Client: The target is a DUF6633 family protein from Tannerella forsythia: MCRDEDRIFDRDQTESFPSLNRIRLAFGAETSETLVFLHLKDFCNAEGIKNYNPIQMQDIGEVITSEYGFINVGELAVFFRKLKAGKYGRTFGNSLQCTAITGALNEFLAYRSREIDRIEQRKREAERNKLFEIKEQTDQKQ

The starting design is an 81-residue minibinder: MSKLEERIEDLAELQREFAERGPKEIAKKIKRFVGVLYHVDDILRNNPDDEEIDEAAEKLERKLEELEEEAEEELEEEEEE

In silico complex, binder last:
């Protein structure tokens, strides 16, 4: 079964879902960090988190960009959606903590790996089914 | 349609033109930035009264303007050759 968001975890869709590293290299570190900041601020607004400062927000953005730069922009959005949905617990209280974010990101990486594997298996099954259909058509002609 | 949505659609049309006629490297750069801008647009819609989000989005819009200028320069250079 193919879902619309399956493309986010498809390793063959890199141009449509660039990694944070690719954004940094193409457009500079400020661009990738600004995107992470937007997600962090959106999350804080959604959760009512008000006890933070610009230096703390910048530090978290830099950590995500440097340590998790291999995730793509779509995966980043999925992560924050799941974080808002409470999938990784509620450890923030009224403050934003870098270790809580990175801990949740590490849990997300396990989910990401499973989705990547599922999409790759779907592709292999589709390739085998296509080859089987070609062989059937050829055998029927003979 | 928001002003950013219109800019995103204009940029996507430019990307298709460059993928057909122009330098493929600039077309790839445009496509990557379009992907970023869709996420920015979603966040702006969710937060209509947040000045910090507006300021951050403006930084990315300035980067969009730089990308458009780069695309114009690349097209002009190809016409001269």
């Amino acid at each position: 079964m193919c879902r619309d968001e399956d493309r986010i975890f498809d390793r063959d869709q890199t141009e449509s879902f660039p990694s944070l590293n690719r954004i940094r290299l193409a457009f500079g570190a400020e661009t990738s960090e600004t995107l992470v900041f937007l997600h962090l601020k959106d999350f804080c607004n959604a959760e009512g988190i008000k006890n933070y400062n610009p230096i703390q927000m910048q530090d978290i953005g830099e950590v995500i960009t440097s340590e998790y730069g291999f995730i793509n922009v779509g995966e980043l959005a999925v992560f924050f959606r799941k974080l808002k949905a409470g999938k990784y617990g509620r450890t923030f209280g009224n403050s934003l903590q870098c270790t809580a974010i990175t801990g949740a990101l590490n849990e997300f990486l396990a989910y990401r790996s499973r989705e990547i594997d599922r999409i790759e298996q779907r592709k292999r099954e589709a390739e085998r089914n296509k080859l089987f259909e070609i062989k059937e058509q050829t055998d029927q002609k003979q | 349609m928001s002003k950013l949505e219109e800019r995103i659609e204009d940029l996507a049309e430019l990307q298709r033109e460059f993928a057909e006629r122009g330098p493929k490297e600039i077309a790839k750069k445009i496509k990557r930035f379009v992907g970023v801008l869709y996420h920015v647009d979603d966040i702006l819609r969710n937060n209509p009264d947040d000045e910090e989000i507006d300021e951050a989005a403006e930084k990315l819009e300035r980067k969009l303007e730089e990308l458009e200028e780069e695309a114009e320069e690349e097209l002009e250079e190809e016409e001269e050759e």

Where do they meet?

Consultant: Binder helices 2 and 3 cover a mostly helical target surface, where nonpolar Pro18, Ile23, Phe27, Phe37 and Leu38 lie among charged Glu15, Arg22, Glu30, Lys41 and Asp42. All structures and effects here are computed, not measured.

Client: Take K29Q, D50F and A56N. In the binder, Lys29 (helix 2) touches target Phe27, Asp50 (loop) target Lys41 and Asn45, and Ala56 (helix 3) target Phe37 and Leu38. Is this mutant an upgrade?

Consultant: No, a large predicted downgrade. No reliable pose emerges, so contacts cannot explain it.

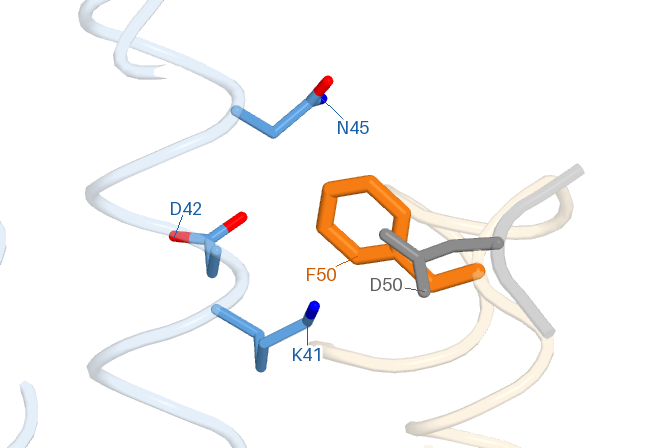
D50F beside target Lys41, Asp42 and Asn45, with the old side chain gray, the new orange and the target blue. Each close-up shows one of several predicted models, with close polar atoms joined by dashes; the discussion ignores those that don't recur across predictions.

Client: On helix 2, Lys31 meets target Ser16, and binder His39 meets target Val73. Do K31H and H39M compromise recognition?

Consultant: No, predicted recognition is essentially unaffected. His31 shifts to target Glu15 and Met39 only grazes the target, suggesting neither original contact is essential.

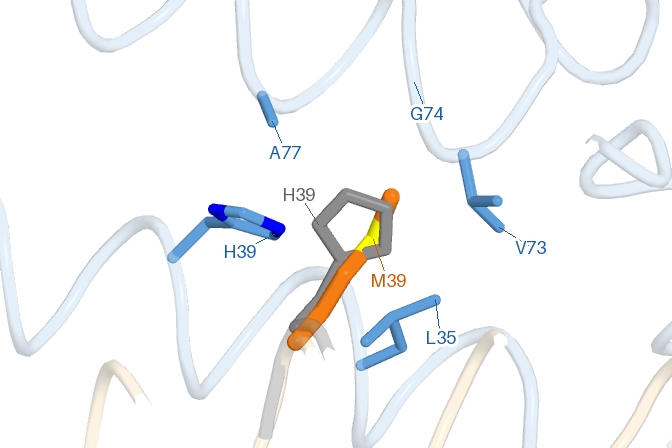
H39M near target Val73 and Gly74.

Client: Lys29 rests on target Phe27, which helix 3's Lys63 skims. Are K29F and K63R beneficial?

Consultant: No, they are predicted to be severely detrimental. The binder's placement becomes uncertain, leaving the cause unclear.

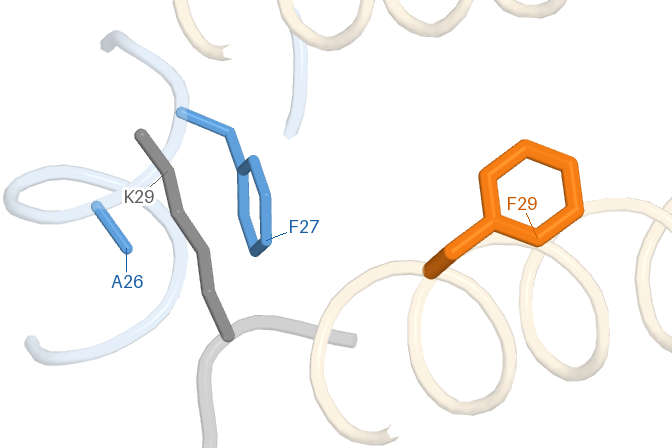
K29F overlaid on the earlier pose, near target Ala26 and Phe27.

Client: On helix 3, Ala57 brushes target Leu38 and Lys59 forms a salt bridge with target Glu30. Rate A57G with K59L: helps, hurts, or neutral?

Consultant: Hurts badly in the prediction, with no dependable pose. Glycine may loosen the helix, or the lost charge may matter.

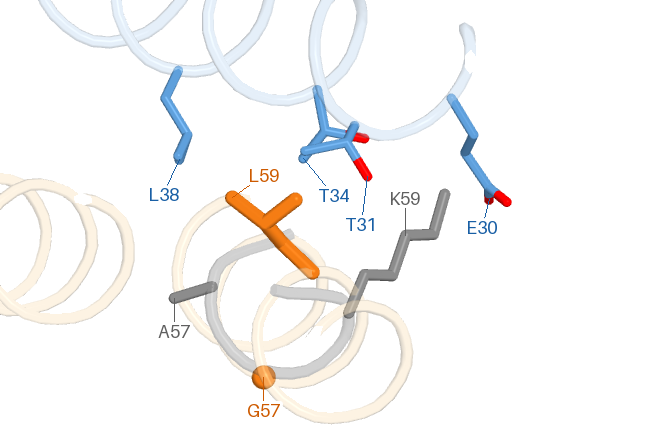
K59L and A57G overlaid on the earlier pose, near target Glu30 and Leu38.

Client: Loop residue Asn47 hydrogen-bonds to target Asp42 and Asn45, while helix 3's Glu52 and Lys59 pair with target Lys41 and Glu30. Are N47S, E52D and K59Y likely to be harmful?

Consultant: Yes, great harm is expected, and the complex is unresolved. The shorter serine and aspartate might miss their partners, but no mutation is isolated.

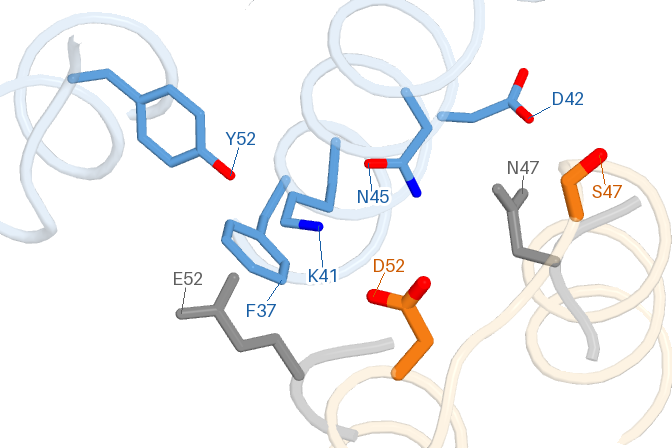
E52D and N47S overlaid on the earlier pose, near target Lys41, Asp42 and Asn45.

Client: Gly35, on helix 2, has no consistent contact. Is G35N an upgrade?

Consultant: No, a predicted sideways move. Asn35 hydrogen-bonds to target Ser16's backbone, perhaps merely replacing water. The start remains the running best.

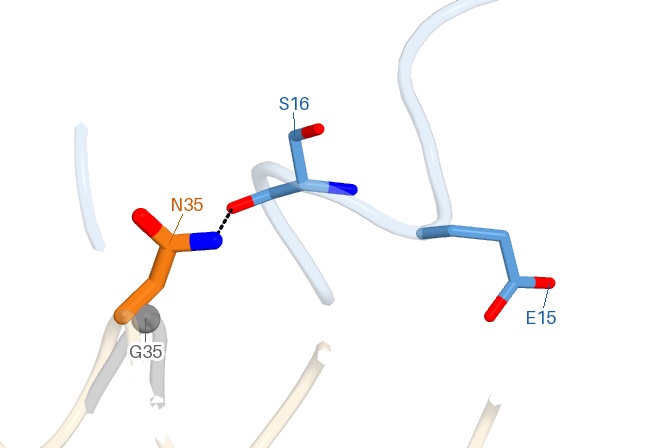
G35N near target Glu15 and Ser16.

Client: Helix 2's Arg32 pairs with target Glu15 and lies against target Pro18 and Arg22. Does R32M compromise recognition?

Consultant: No, predicted recognition improves, making this the running best. Met32 loses the salt bridge, keeps the other two partners and reaches target Phe27, whose backbone now hydrogen-bonds to binder Lys63. Removing a positive charge beside target Arg22 while adding nonpolar contact probably helps.

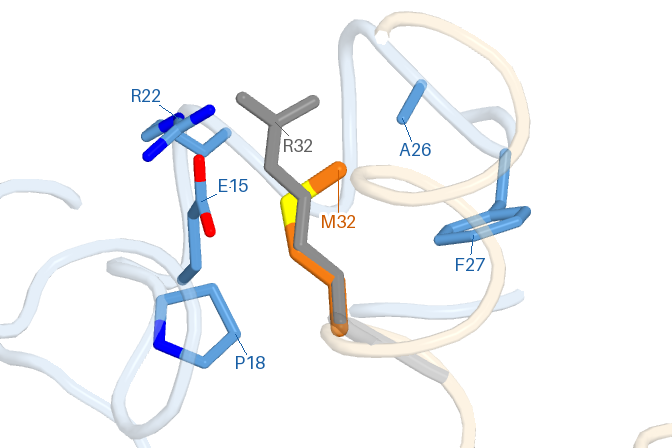
R32M near target Pro18, Arg22 and Phe27.

Client: With Met32 on those three residues and binder His39 on target Val73, are M32L and H39S beneficial?

Consultant: No, they are modelled as inconsequential. Leu32 retains target Pro18 and Phe27, and Ser39 still meets target Val73, so another nonpolar side chain apparently serves at 32.

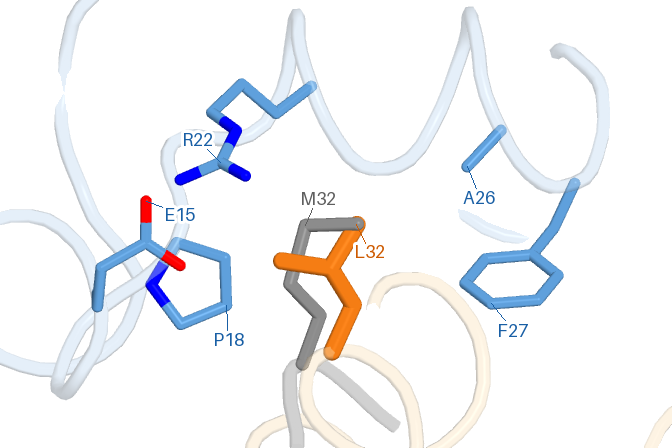
M32L near target Pro18 and Phe27.

Client: Gly35 still lacks a partner, and Asn46, late in helix 2, grazes target Asp42. How do G35A and N46R rate?

Consultant: They help predicted binding and join the running best. Ala35 touches target Pro18, and Arg46 forms a salt bridge with target Asp42, despite target Lys84 nearby. Either could be responsible, and alanine may also steady the helix.

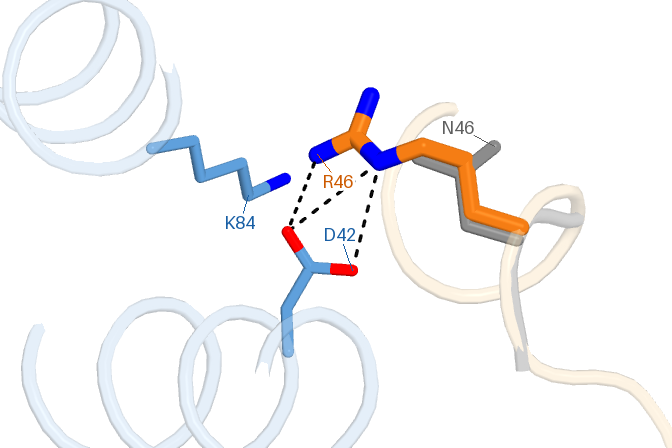
N46R near target Asp42 and Lys84.

Client: Asn47 hydrogen-bonds to target Asp42 and Asn45, and Lys63 to target Phe27's backbone. Are N47Y and K63Y likely to be harmful?

Consultant: Yes, predicted binding weakens. Tyr47 still bonds to target Asp42 but only leans on target Asn45, while Tyr63 moves to target Glu30 and Thr31. The lost hydrogen bonds or charge may outweigh contacts gained elsewhere.

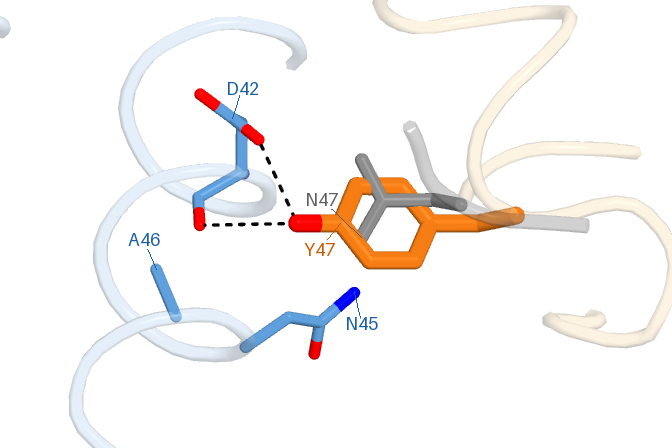
N47Y near target Asp42 and Asn45.

Client: Helix 1's Ala12 has no steady contact, Ala56 touches target Phe37 and Leu38, and Lys59 now only skims target Glu30 and Thr34. Are A12Q, A56L and K59I an upgrade?

Consultant: Yes, a predicted upgrade, and all three carry forward. Leu56 adds target Thr34, Ile59 settles against target Glu30 and Thr34, and binder Lys63 trades its backbone bond for a salt bridge with that glutamate. Gln12 still has no partner, so fuller nonpolar packing along helix 3 is the likelier cause.

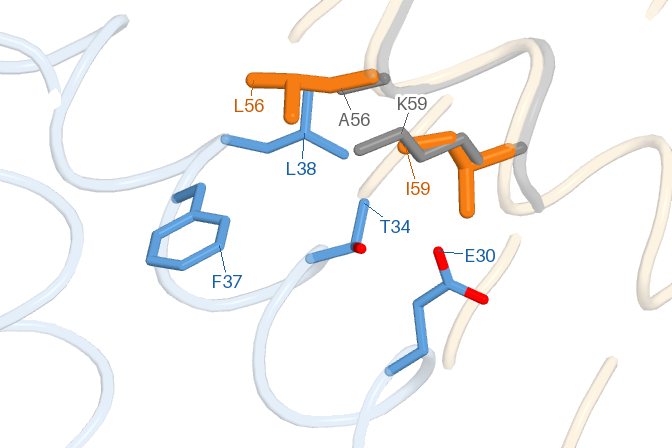
A56L and K59I near target Glu30, Thr34, Phe37 and Leu38.

Client: Lys31 touches target Glu15 and Ser16; Met32, target Pro18, Arg22 and Phe27; Asp50, target Lys41 and Asn45. Do K31G, M32E and D50T compromise recognition?

Consultant: No, computed recognition holds about level. Glu32 keeps methionine's contacts and adds a salt bridge to target Arg22, possibly offsetting Gly31 and Thr50, which hardly reach the target.

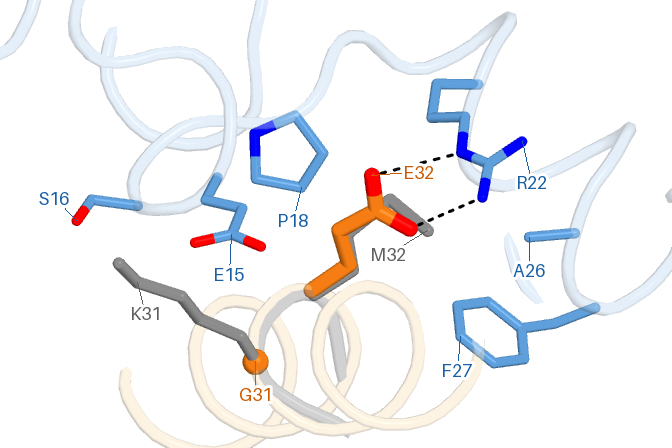
M32E and K31G near target Glu15, Arg22 and Phe27.

Client: Lys29 meets target Phe27, Lys31 target Glu15 and Ser16, and Lys63 target Glu30. Are K29Q, K31R and K63A beneficial?

Consultant: No, they are predicted to be detrimental. Gln29 and Arg31 keep their partners, whereas Ala63 loses the salt bridge, making it the main suspect, though unproven.

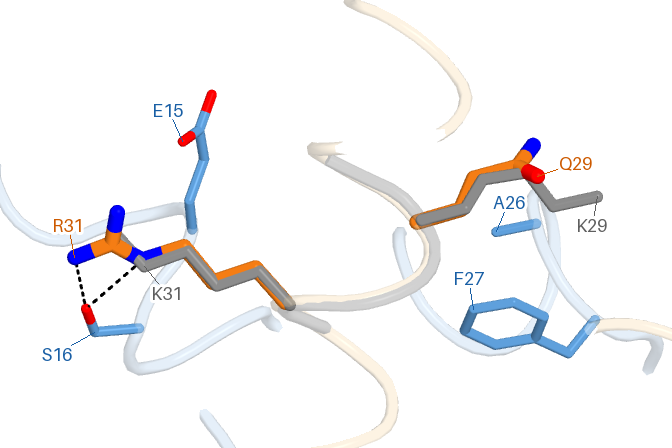
K31R and K29Q near target Glu15, Ser16 and Phe27.

Client: Binder His39 touches target Val73, and Leu56 covers target Thr34, Phe37 and Leu38. How do H39Q and L56F rate?

Consultant: Neutral, as modelled. Gln39 hydrogen-bonds to the target's His39 and Val73 backbone, and Phe56 keeps leucine's partners. Leucine may already fill that space adequately.

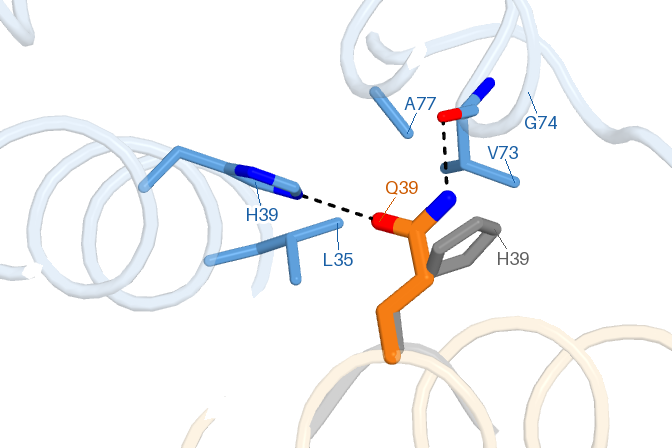
H39Q near target His39 and Val73.

Client: Asn47 bonds to target Asp42 and Asn45, Asp50 to target Lys41 and Asn45, and Leu56 sits as before. Are N47V, D50H and L56F likely to be harmful?

Consultant: Yes, the predicted loss is large. Val47 and His50 touch the target without those polar bonds, and Phe56 loses target Leu38. Since L56F is tolerated in the previous mutant, the loop mutations look more responsible.

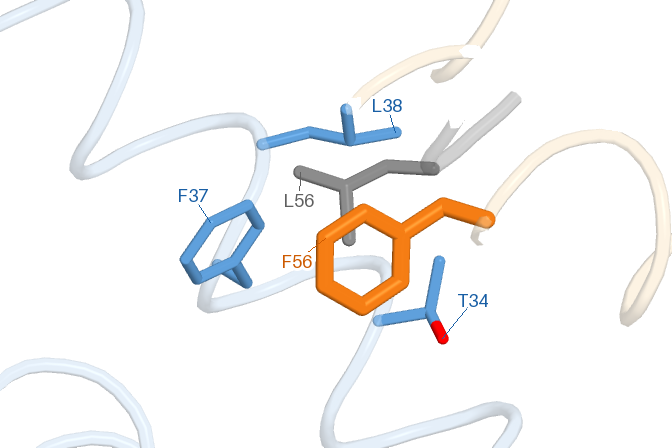
L56F near target Thr34, Phe37 and Leu38.

Client: Helix 2's Val36 touches target Ile23, while Glu52 pairs with target Lys41 and hydrogen-bonds to target Tyr52. Are V36L and E52F an upgrade?

Consultant: No, a sideways move in predicted binding. Leu36 keeps target Ile23, and Phe52 lies against target Lys41 and Met57, perhaps substituting packing for polar bonds.

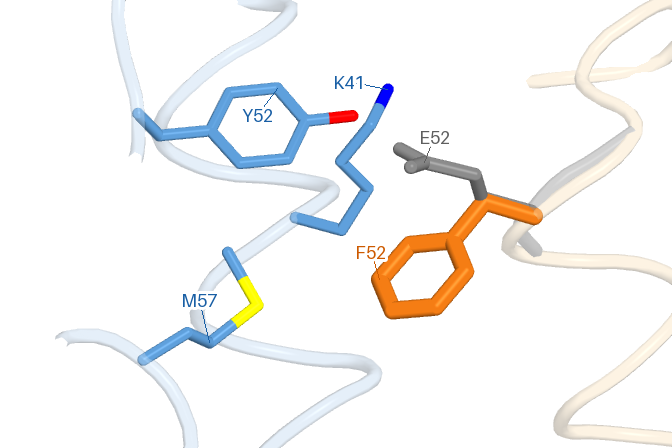
E52F near target Lys41, Tyr52 and Met57.

Client: Which design is best overall?

Consultant: The one carrying A12Q, R32M, G35A, N46R, A56L and K59I, with a confidently modelled interface and far better predicted binding than the start: MSKLEERIEDLQELQREFAERGPKEIAKKIKMFVAVLYHVDDILRRNPDDEEIDELAEILERKLEELEEEAEEELEEEEEE

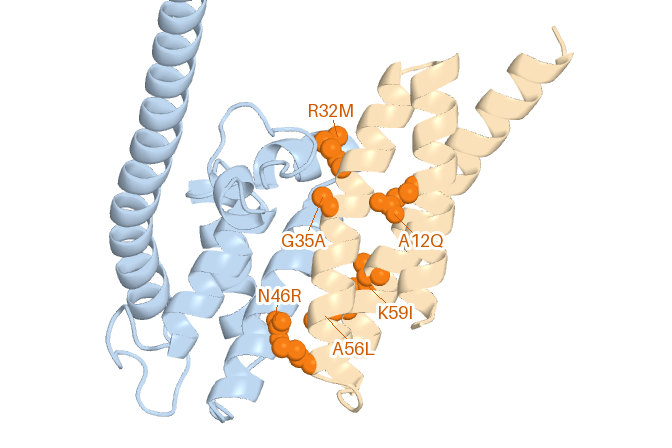
The final complex, with the target pale blue, the binder pale orange and mutated side chains as orange spheres.

Client: What does this target want from a binder?

Consultant: The predictions favor a nonpolar core. On helix 2, Met32, Phe33, Ala35 and Val36 cover target Pro18, Ile23 and Phe27, while Val40 and Ile43 meet target Leu38. On helix 3, Ile53, Leu56, Ile59 and Leu60 line the target helix bearing Thr34, Phe37 and Leu38.

Around that core, they favor polar partners: Arg46 and Asn47 for target Asp42 and Asn45, and Lys63 for target Glu30. Binder positions 31 and 39 look permissive, and 32 also accepts leucine or glutamate.

They disfavor arginine at 32, beside target Arg22. Every mutant replacing binder Lys29, Asn47 or Lys63 also fares worse, so keeping them is prudent, although none is changed alone.